The starting design was a 65-residue minibinder set against an ASCH domain-containing protein from Negativicutes.

Target sequence: MKAITILEPWASLIACGAKQIETRNWSTKYRGRIAIHAGKETKRAFYSLPIITALGVSCVSEHWLNIRLGSVIAITNLVDCLQVRGTSSLKICNEQRVAAILENNMRVMGNELEFGDYTHGRYAWILANVRRIEPVPAKGRQRLWEWEAPSGDHC

Starting design: MKKEIKREGDVVKVKITVPTLKDAFELAKRLLAKYGKAKNPMIIVEKGTPYLTFEDNEEILKEFE

The two are predicted to dock like this:
């Protein structure tokens, strides 16, 4: 199964369903099942109110109880990979809001926009059908890498 | 638990250092559930040490004693 290493808190946000788009400076033609491998932030991490709320409601106890950093924590489907065209201000209900615009004219706003880097020319990886799993220790690698579940282990 | 308080005009800036990130999230949940209006709550982890920051009036500090 393909896997991607994502730093905390972003990996946990995907696992709990609060984040459905991963942003990268590289693209892939791969589509299908993808494992979310949680990397460790080693210097400094920030958990703003949207992050506290999302993790505190759905995912925090699994995150802390499974302190094995460097683990696969979720399985999801990579359904699309779209180039970010840029950001713009939009008027919605007489309010100005910032949105990122993807190459298919999809708009990214609100918390999702805060959970990624939508700089022009980067890529939005669209994820669907996330399923949390009991964390499986694995050594993370760069980009897409091959992850194999332990065989003969009844995890 | 270590509390640091800094007063800036009408606003009190609070920093609460806790032993674990789990403790920081539990503290933040109680803060938000009880008061609902704590300004700019944030959890920060520096060199493995977590802390919760927020802004409000001094009365909220009684909940962390």
């Amino acid at each position: 199964m393909k896997a991607i290493t994502i730093l905390e808190p972003w990996a946990s946000l995907i696992a709990c369903g609060a984040k459905q788009i991963e942003t990268r400076n590289w693209s892939t033609k791969y589509r299908g099942r993808i494992a979310i491998h949680a990397g460790k932030e080693t210097k400094r991490a920030f958990y703003s109110l949207p992050i506290i709320t999302a993790l505190g409601v759905s995912c925090v106890s699994e995150h802390w109880l499974n302190i094995r950093l460097g683990s696969v924590i979720a399985i999801t489907n990579l359904v699309d990979c779209l180039q970010v065209r840029g950001t713009s201000s939009l008027k919605i209900c007489n309010e100005q809001r910032v949105a990122a615009i993807l190459e298919n004219n999809m708009r990214v706003m609100g918390n999702e926009l805060e959970f990624g880097d939508y700089t022009h020319g980067r890529y939005a990886w669209i994820l669907a059908n996330v399923r949390r799993i009991e964390p499986v220790p694995a050594k993370g690698r760069q980009r897409l890498w091959e992850w194999e579940a332990p065989s003969g282990d009844h995890c | 638990m270590k509390k640091e308080i800094k007063r800036e005009g009408d606003v009190v800036k609070v920093k609460i250092t806790v032993p674990t990130l789990k403790d920081a999230f539990e503290l933040a949940k109680r803060l938000l559930a009880k008061y609902g209006k704590a300004k700019n709550p944030m959890i920060i982890v520096e060199k493995g040490t977590p802390y919760l920051t927020f802004e409000d009036n001094e009365e909220i500090l009684k909940e962390f004693e």

The binder's third strand ran alongside a target strand, with backbone hydrogen bonds from binder I43, V45 and K47 to target Y47, A45 and K43, respectively. Its first helix laid L21, F25 and L32 against a largely hydrophobic patch formed by target Y47, L49, I52 and L55. All structures and binding outcomes described here were computed, and none was measured.

## Variant 1: A38I

The swap A38I enlarged a binder loop residue that had no steady target contact. The variant was predicted to be a worse binder than the running best, at this point the starting design. It had no reliable placement on the target, a loss the contacts did not explain.

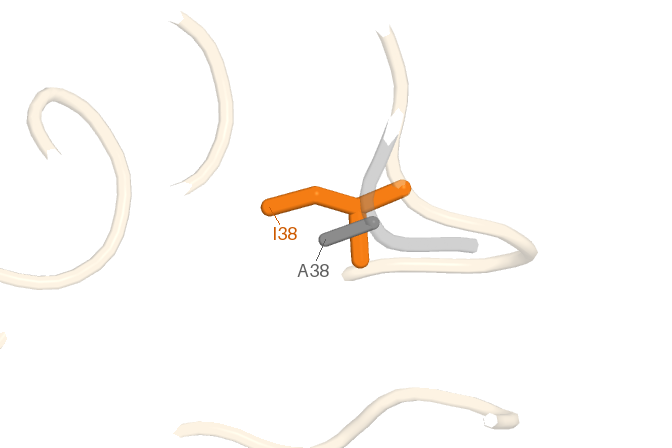
A38I, with no target residue near enough to draw; close-ups show old side chains in gray, new ones in orange and target residues in blue. Throughout, dashed lines are the polar contacts of just the one model drawn; only those that persist from model to model count as bonds in the text.

## Variant 2: P41S

Here P41S was examined, replacing a proline in the binder's third strand that rested against target L49. Predicted binding was greatly diminished, and no dependable pose emerged. A small, polar serine probably made a poor cover for the exposed leucine.

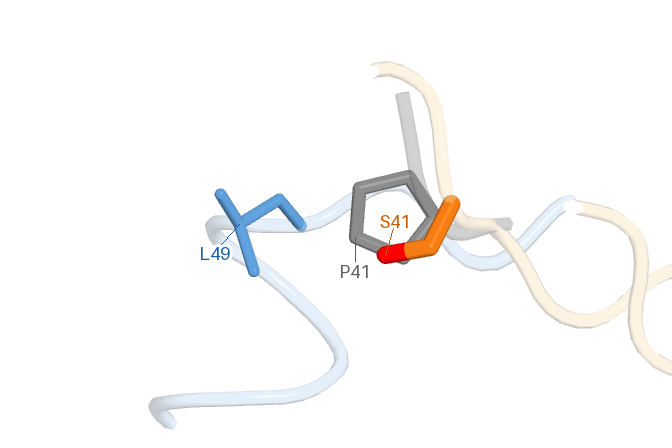
P41S beside target L49, overlaid on the earlier design's pose.

## Variant 3: F25Y

Binder F25, in the first helix, nestled among target Y47, I52 and L55. Following F25Y, modelled binding was sharply reduced, and the binder's position became uncertain. Tyrosine adds only a hydroxyl, so this greasy site may have lacked either room or a hydrogen-bond partner for it.

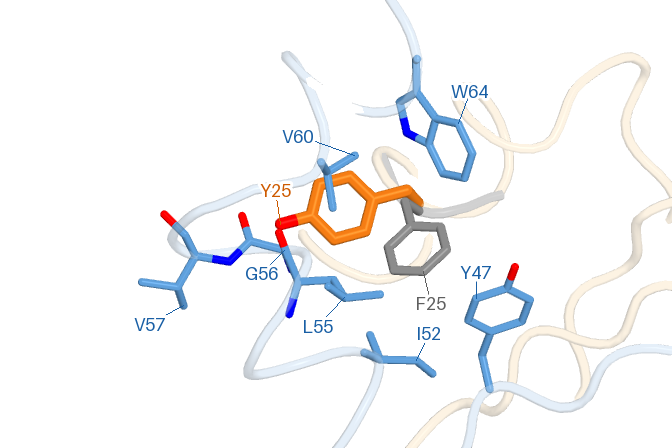
F25Y among target Y47, I52, L55 and V60, overlaid on the earlier pose.

## Variant 4: F25L, M42V, V45H, E46Y

These swaps replaced the binder's F25 and three strand residues: M42, which touched target F46; V45, backbone-bonded to target A45; and E46, salt-bridged to target R44. When they were introduced, the predicted complex was far weaker, with no settled arrangement. Leucine may have underfilled the ring's site, but no single swap could be blamed.

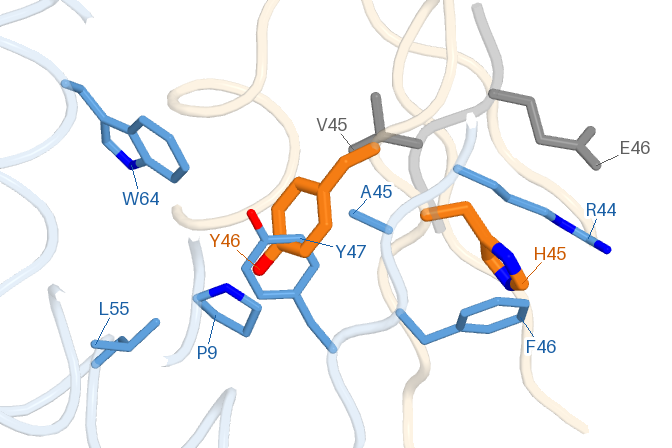
E46Y and V45H near target R44, A45, F46 and Y47, overlaid on the earlier pose.

## Variant 5: K22L

Binder K22 lay in the first helix and made no lasting target contact. The K22L variant was predicted to bind better than the running best, and took its place. The leucine packed against E62 and L65 in a target helix. It probably extended the binder's hydrophobic face, meeting L65 and the nonpolar stem of E62 where the flexible, charged lysine had found no steady hold.

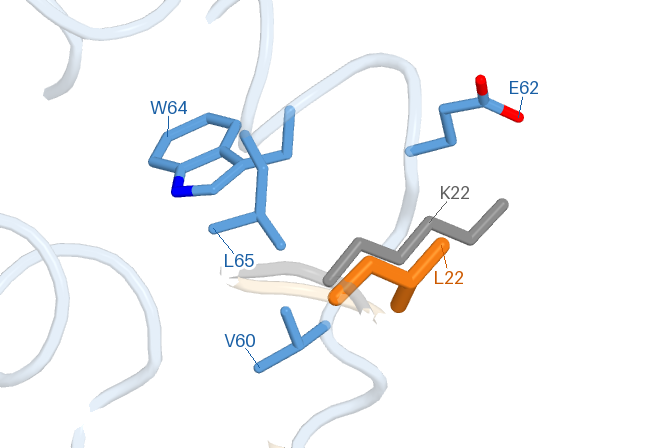
K22L with target V60, E62, W64 and L65.

## Variant 6: L22I, I43M, E46F, Y51K

This set altered the binder's new L22, the salt-bridging E46, Y51, which grazed target R44, and I43, which lay against target Y47 and I52. Computed binding was greatly diminished, leaving no trustworthy pose. Isoleucine suits a helix less well than leucine, and methionine suits a strand less well than isoleucine, so either could have contributed.

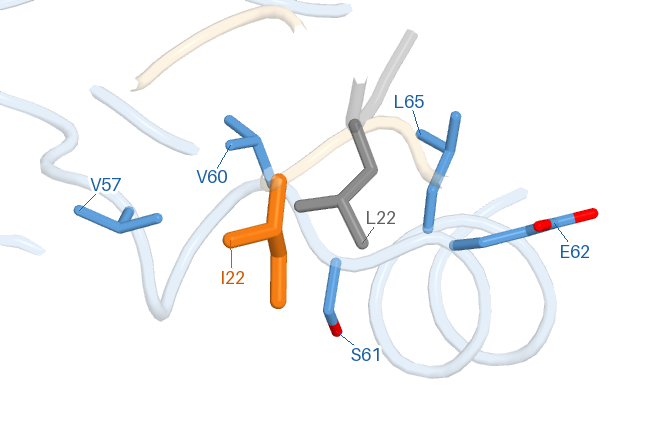
L22I near target V60, E62 and L65.

## Variant 7: L21I, I43K, I44V, E46Y

Binder L21 and I43 both touched target Y47, while I44 met target F46 and E46 paired with target R44. Following the four swaps, predicted binding fell steeply, and the binder could not be placed reliably. I43K was a plausible culprit because it put a charge into a hydrophobic contact, though it was never tested alone.

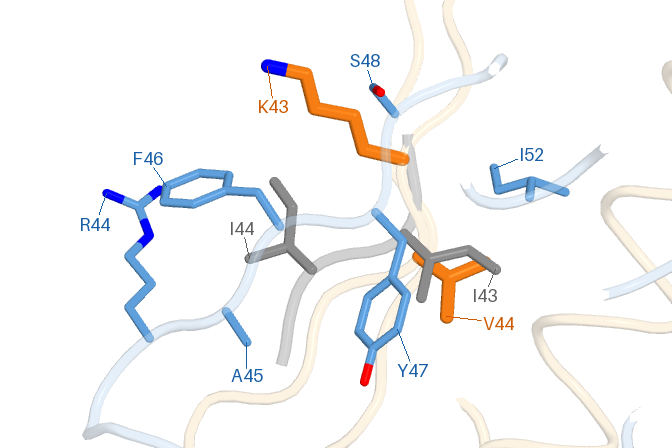
I43K and I44V near target F46, Y47 and I52, overlaid on the earlier pose.

## Variant 8: L22K, A28I, L32Q, M42E

These swaps restored the binder's lysine at 22, enlarged A28, which brushed target I52, and made polar both L32, against target L49, and M42, against target F46. When they were introduced, the modelled complex was much weaker and its geometry uncertain. Giving up three hydrophobic contacts at once was a likely cause, perhaps compounded by crowding at 28.

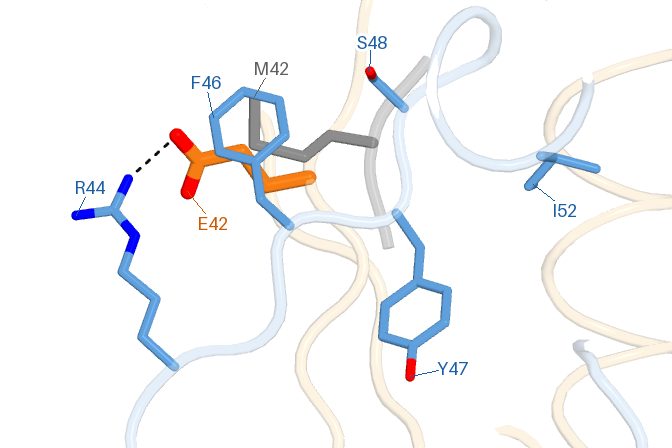
M42E near target R44, F46 and Y47.

## Variant 9: F25V

In the running best, binder F25 reached target V60 as well as Y47, I52 and L55. The F25V variant was predicted to be a far worse binder, with no convincing pose. Valine was hydrophobic but probably too short to span the site. Together with F25Y, this suggested a need for a large and wholly nonpolar side chain.

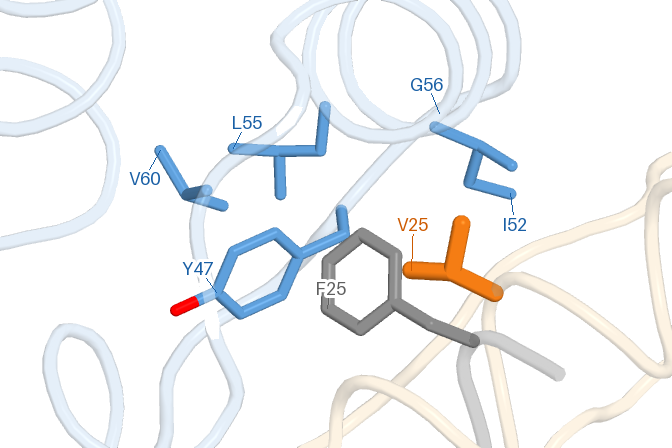
F25V among target Y47, I52, L55 and V60.

## Variant 10: F25Y, M42Y, I44E, V45L

Here F25Y was examined alongside swaps at binder M42 and I44, both touching target F46, and V45, paired with target A45. Predicted binding dropped heavily, and no clear docking remained. F25Y had done as much alone in the starting design, so little could be learned about the other three.

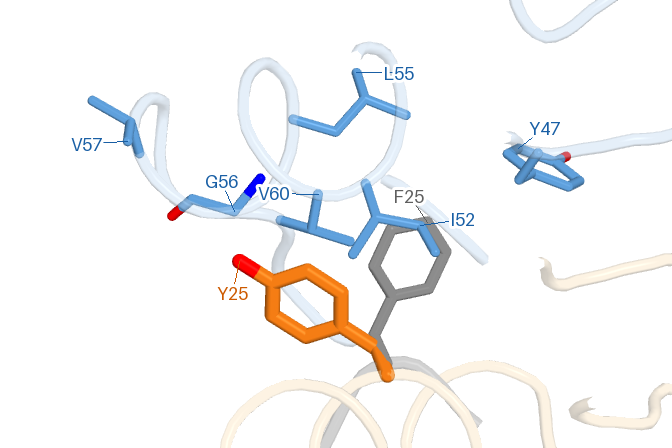
F25Y with target Y47, I52, L55 and V60, overlaid on the earlier pose.

## Variant 11: L22E, F25Y, I43N, Y51V

This variant added polarity at binder L22, F25 and I43, which together covered the target surface from Y47 to L65, and shortened Y51 near target R44. Following these swaps, computed binding was greatly reduced, without a credible pose. Besides the hydroxyl at 25, a glutamate at 22 may have repelled target E62, and asparagine at 43 would have offered little nonpolar surface.

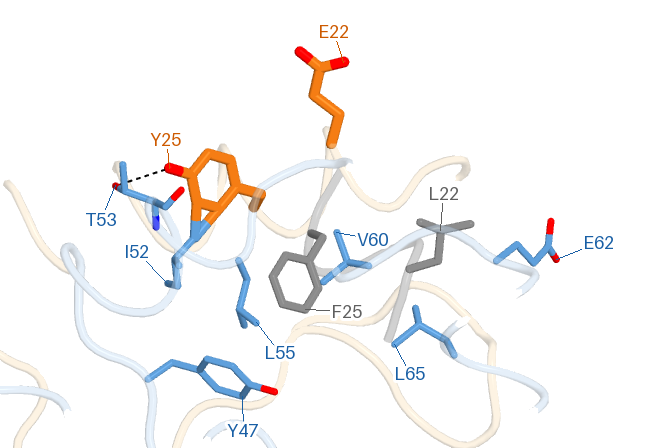
F25Y and L22E near target Y47, I52, L55, E62 and L65.

## Variant 12: L32F, I44V, V45I, E46S

The binder residues replaced here faced target L49, F46, A45 and R44, respectively. When the swaps were introduced, the predicted complex was about as tight as before, and they were not kept. F32 and V44 retained their positions' partners, while I45 kept the backbone bond and added packing against target A45 and Y47. S46 lost the salt bridge and only skimmed target K43. Either that bridge mattered little or the other swaps made up for it.

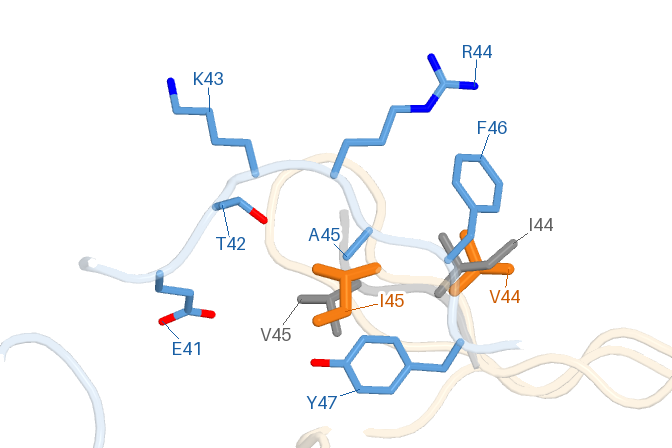
V45I and I44V along target R44, A45, F46 and Y47.

## Variant 13: V45K

Binder V45 held target A45 through its backbone. The V45K variant was predicted to be about as good a binder as the running best, which stayed in place. Lysine preserved the backbone bond and formed a salt bridge with target E41. Exposed charge pairs often gain little because water competes for both partners, which may explain the even result.

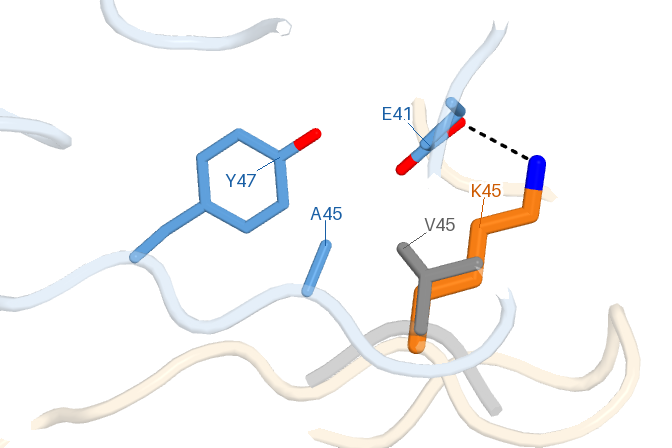
V45K with target E41, A45 and Y47.

## Variant 14: A38I, P41M, M42A, F64Y

Binder P41 and M42 touched target L49 and F46, whereas A38 and F64, the latter in the second helix, had no steady contacts. Modelled binding was enhanced by this set, and it became the running best.

M41 lightly touched target S48, L49 and I52, and A42 still met target F46. I38 and Y64 stayed out of contact. Binder V45 gained packing against target A45, while E46 lost its contact and salt bridge with target R44. Replacing proline freed a backbone NH, and methionine, unlike the earlier serine, kept the position hydrophobic, which may have helped the strand settle. No swap could take the credit alone, and A38I had been unfavorable by itself in the starting design.

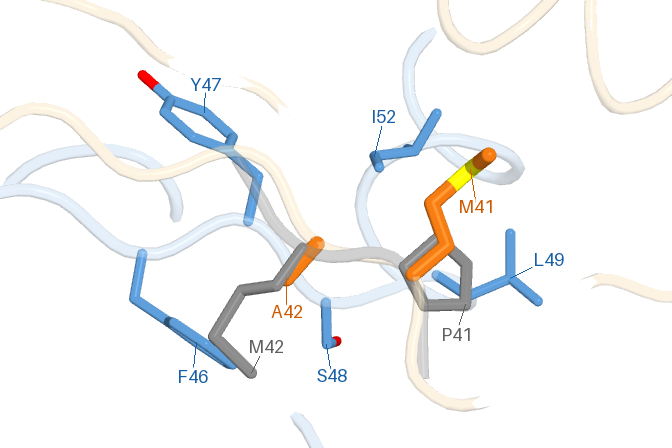
P41M and M42A beside target F46, S48, L49 and I52.

## Variant 15: K47F

Binder K47, in the loop after the third strand, made a backbone hydrogen bond with target K43. Following K47F, predicted binding was essentially unaltered, and the swap was dropped. The bond persisted and the ring found no new partner, suggesting that this position worked mainly through its backbone.

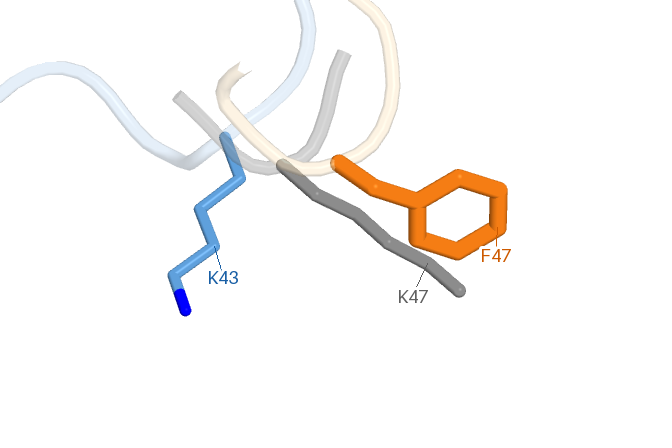
K47F beside target K43.

## Variant 16: K47E, F54I, E58A, I60T

Of these binder residues, only K47 held the target, at K43; F54 in the fourth strand, E58 in a loop and I60 in the second helix had no steady contacts. When the swaps were introduced, the predicted complex was tighter, and all four were carried forward.

E47 kept the backbone bond, the other three remained off the interface, and binder V45 gained contact with target R44. A negative charge may have suited the neighborhood of target K43 and R44, but no salt bridge appeared, and the contacts left the gain largely unexplained.

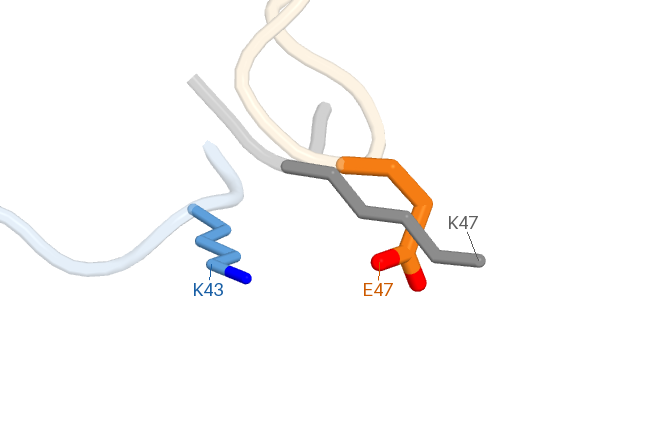
K47E beside target K43.

## The resulting design

The best design overall combined K22L with A38I, P41M, M42A and F64Y, then K47E, F54I, E58A and I60T.

Final design: MKKEIKREGDVVKVKITVPTLLDAFELAKRLLAKYGKIKNMAIIVEEGTPYLTIEDNAETLKEYE

It was predicted to bind far better than the starting design, with a confidently modelled interface. Binder M41 now packed against target L49 and I52 and made a backbone hydrogen bond with L49. Binder G48 joined E47 in bonding to the backbone of target K43.

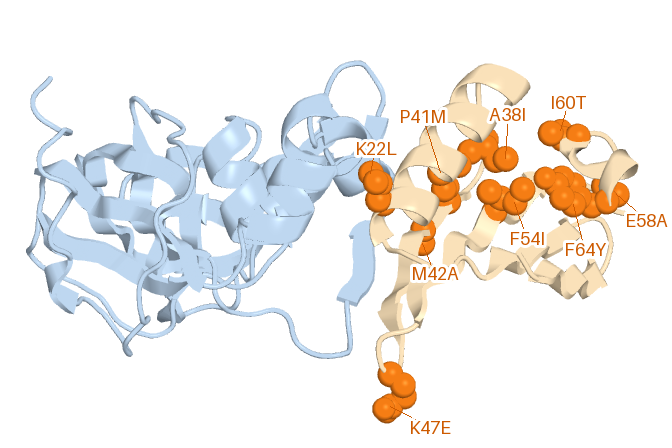
The whole final complex, with the target in pale blue, the binder in pale orange and side chains that differ from the start as orange spheres.

## What the target wants

The predictions favored a binder that paired its backbone with target K43, A45, Y47 and L49 while covering the adjoining hydrophobic surface. On the helix, that meant phenylalanine at 25 against target Y47, I52, L55 and V60, leucine at 22 against E62 and L65, and nonpolar side chains at 21 and 32. On the strand, it meant methionine at 41, isoleucine at 43, and nonpolar residues at 42 and 44 against target F46, where alanine sufficed at 42.

Binder positions 45 to 47 were more forgiving, and salt bridges there brought no clear predicted benefit. The predictions argued most directly against tyrosine or valine at 25 and serine at 41. They also disfavored polar or charged residues at 22, 32 and 42 to 44, although that evidence came mostly from combined swaps.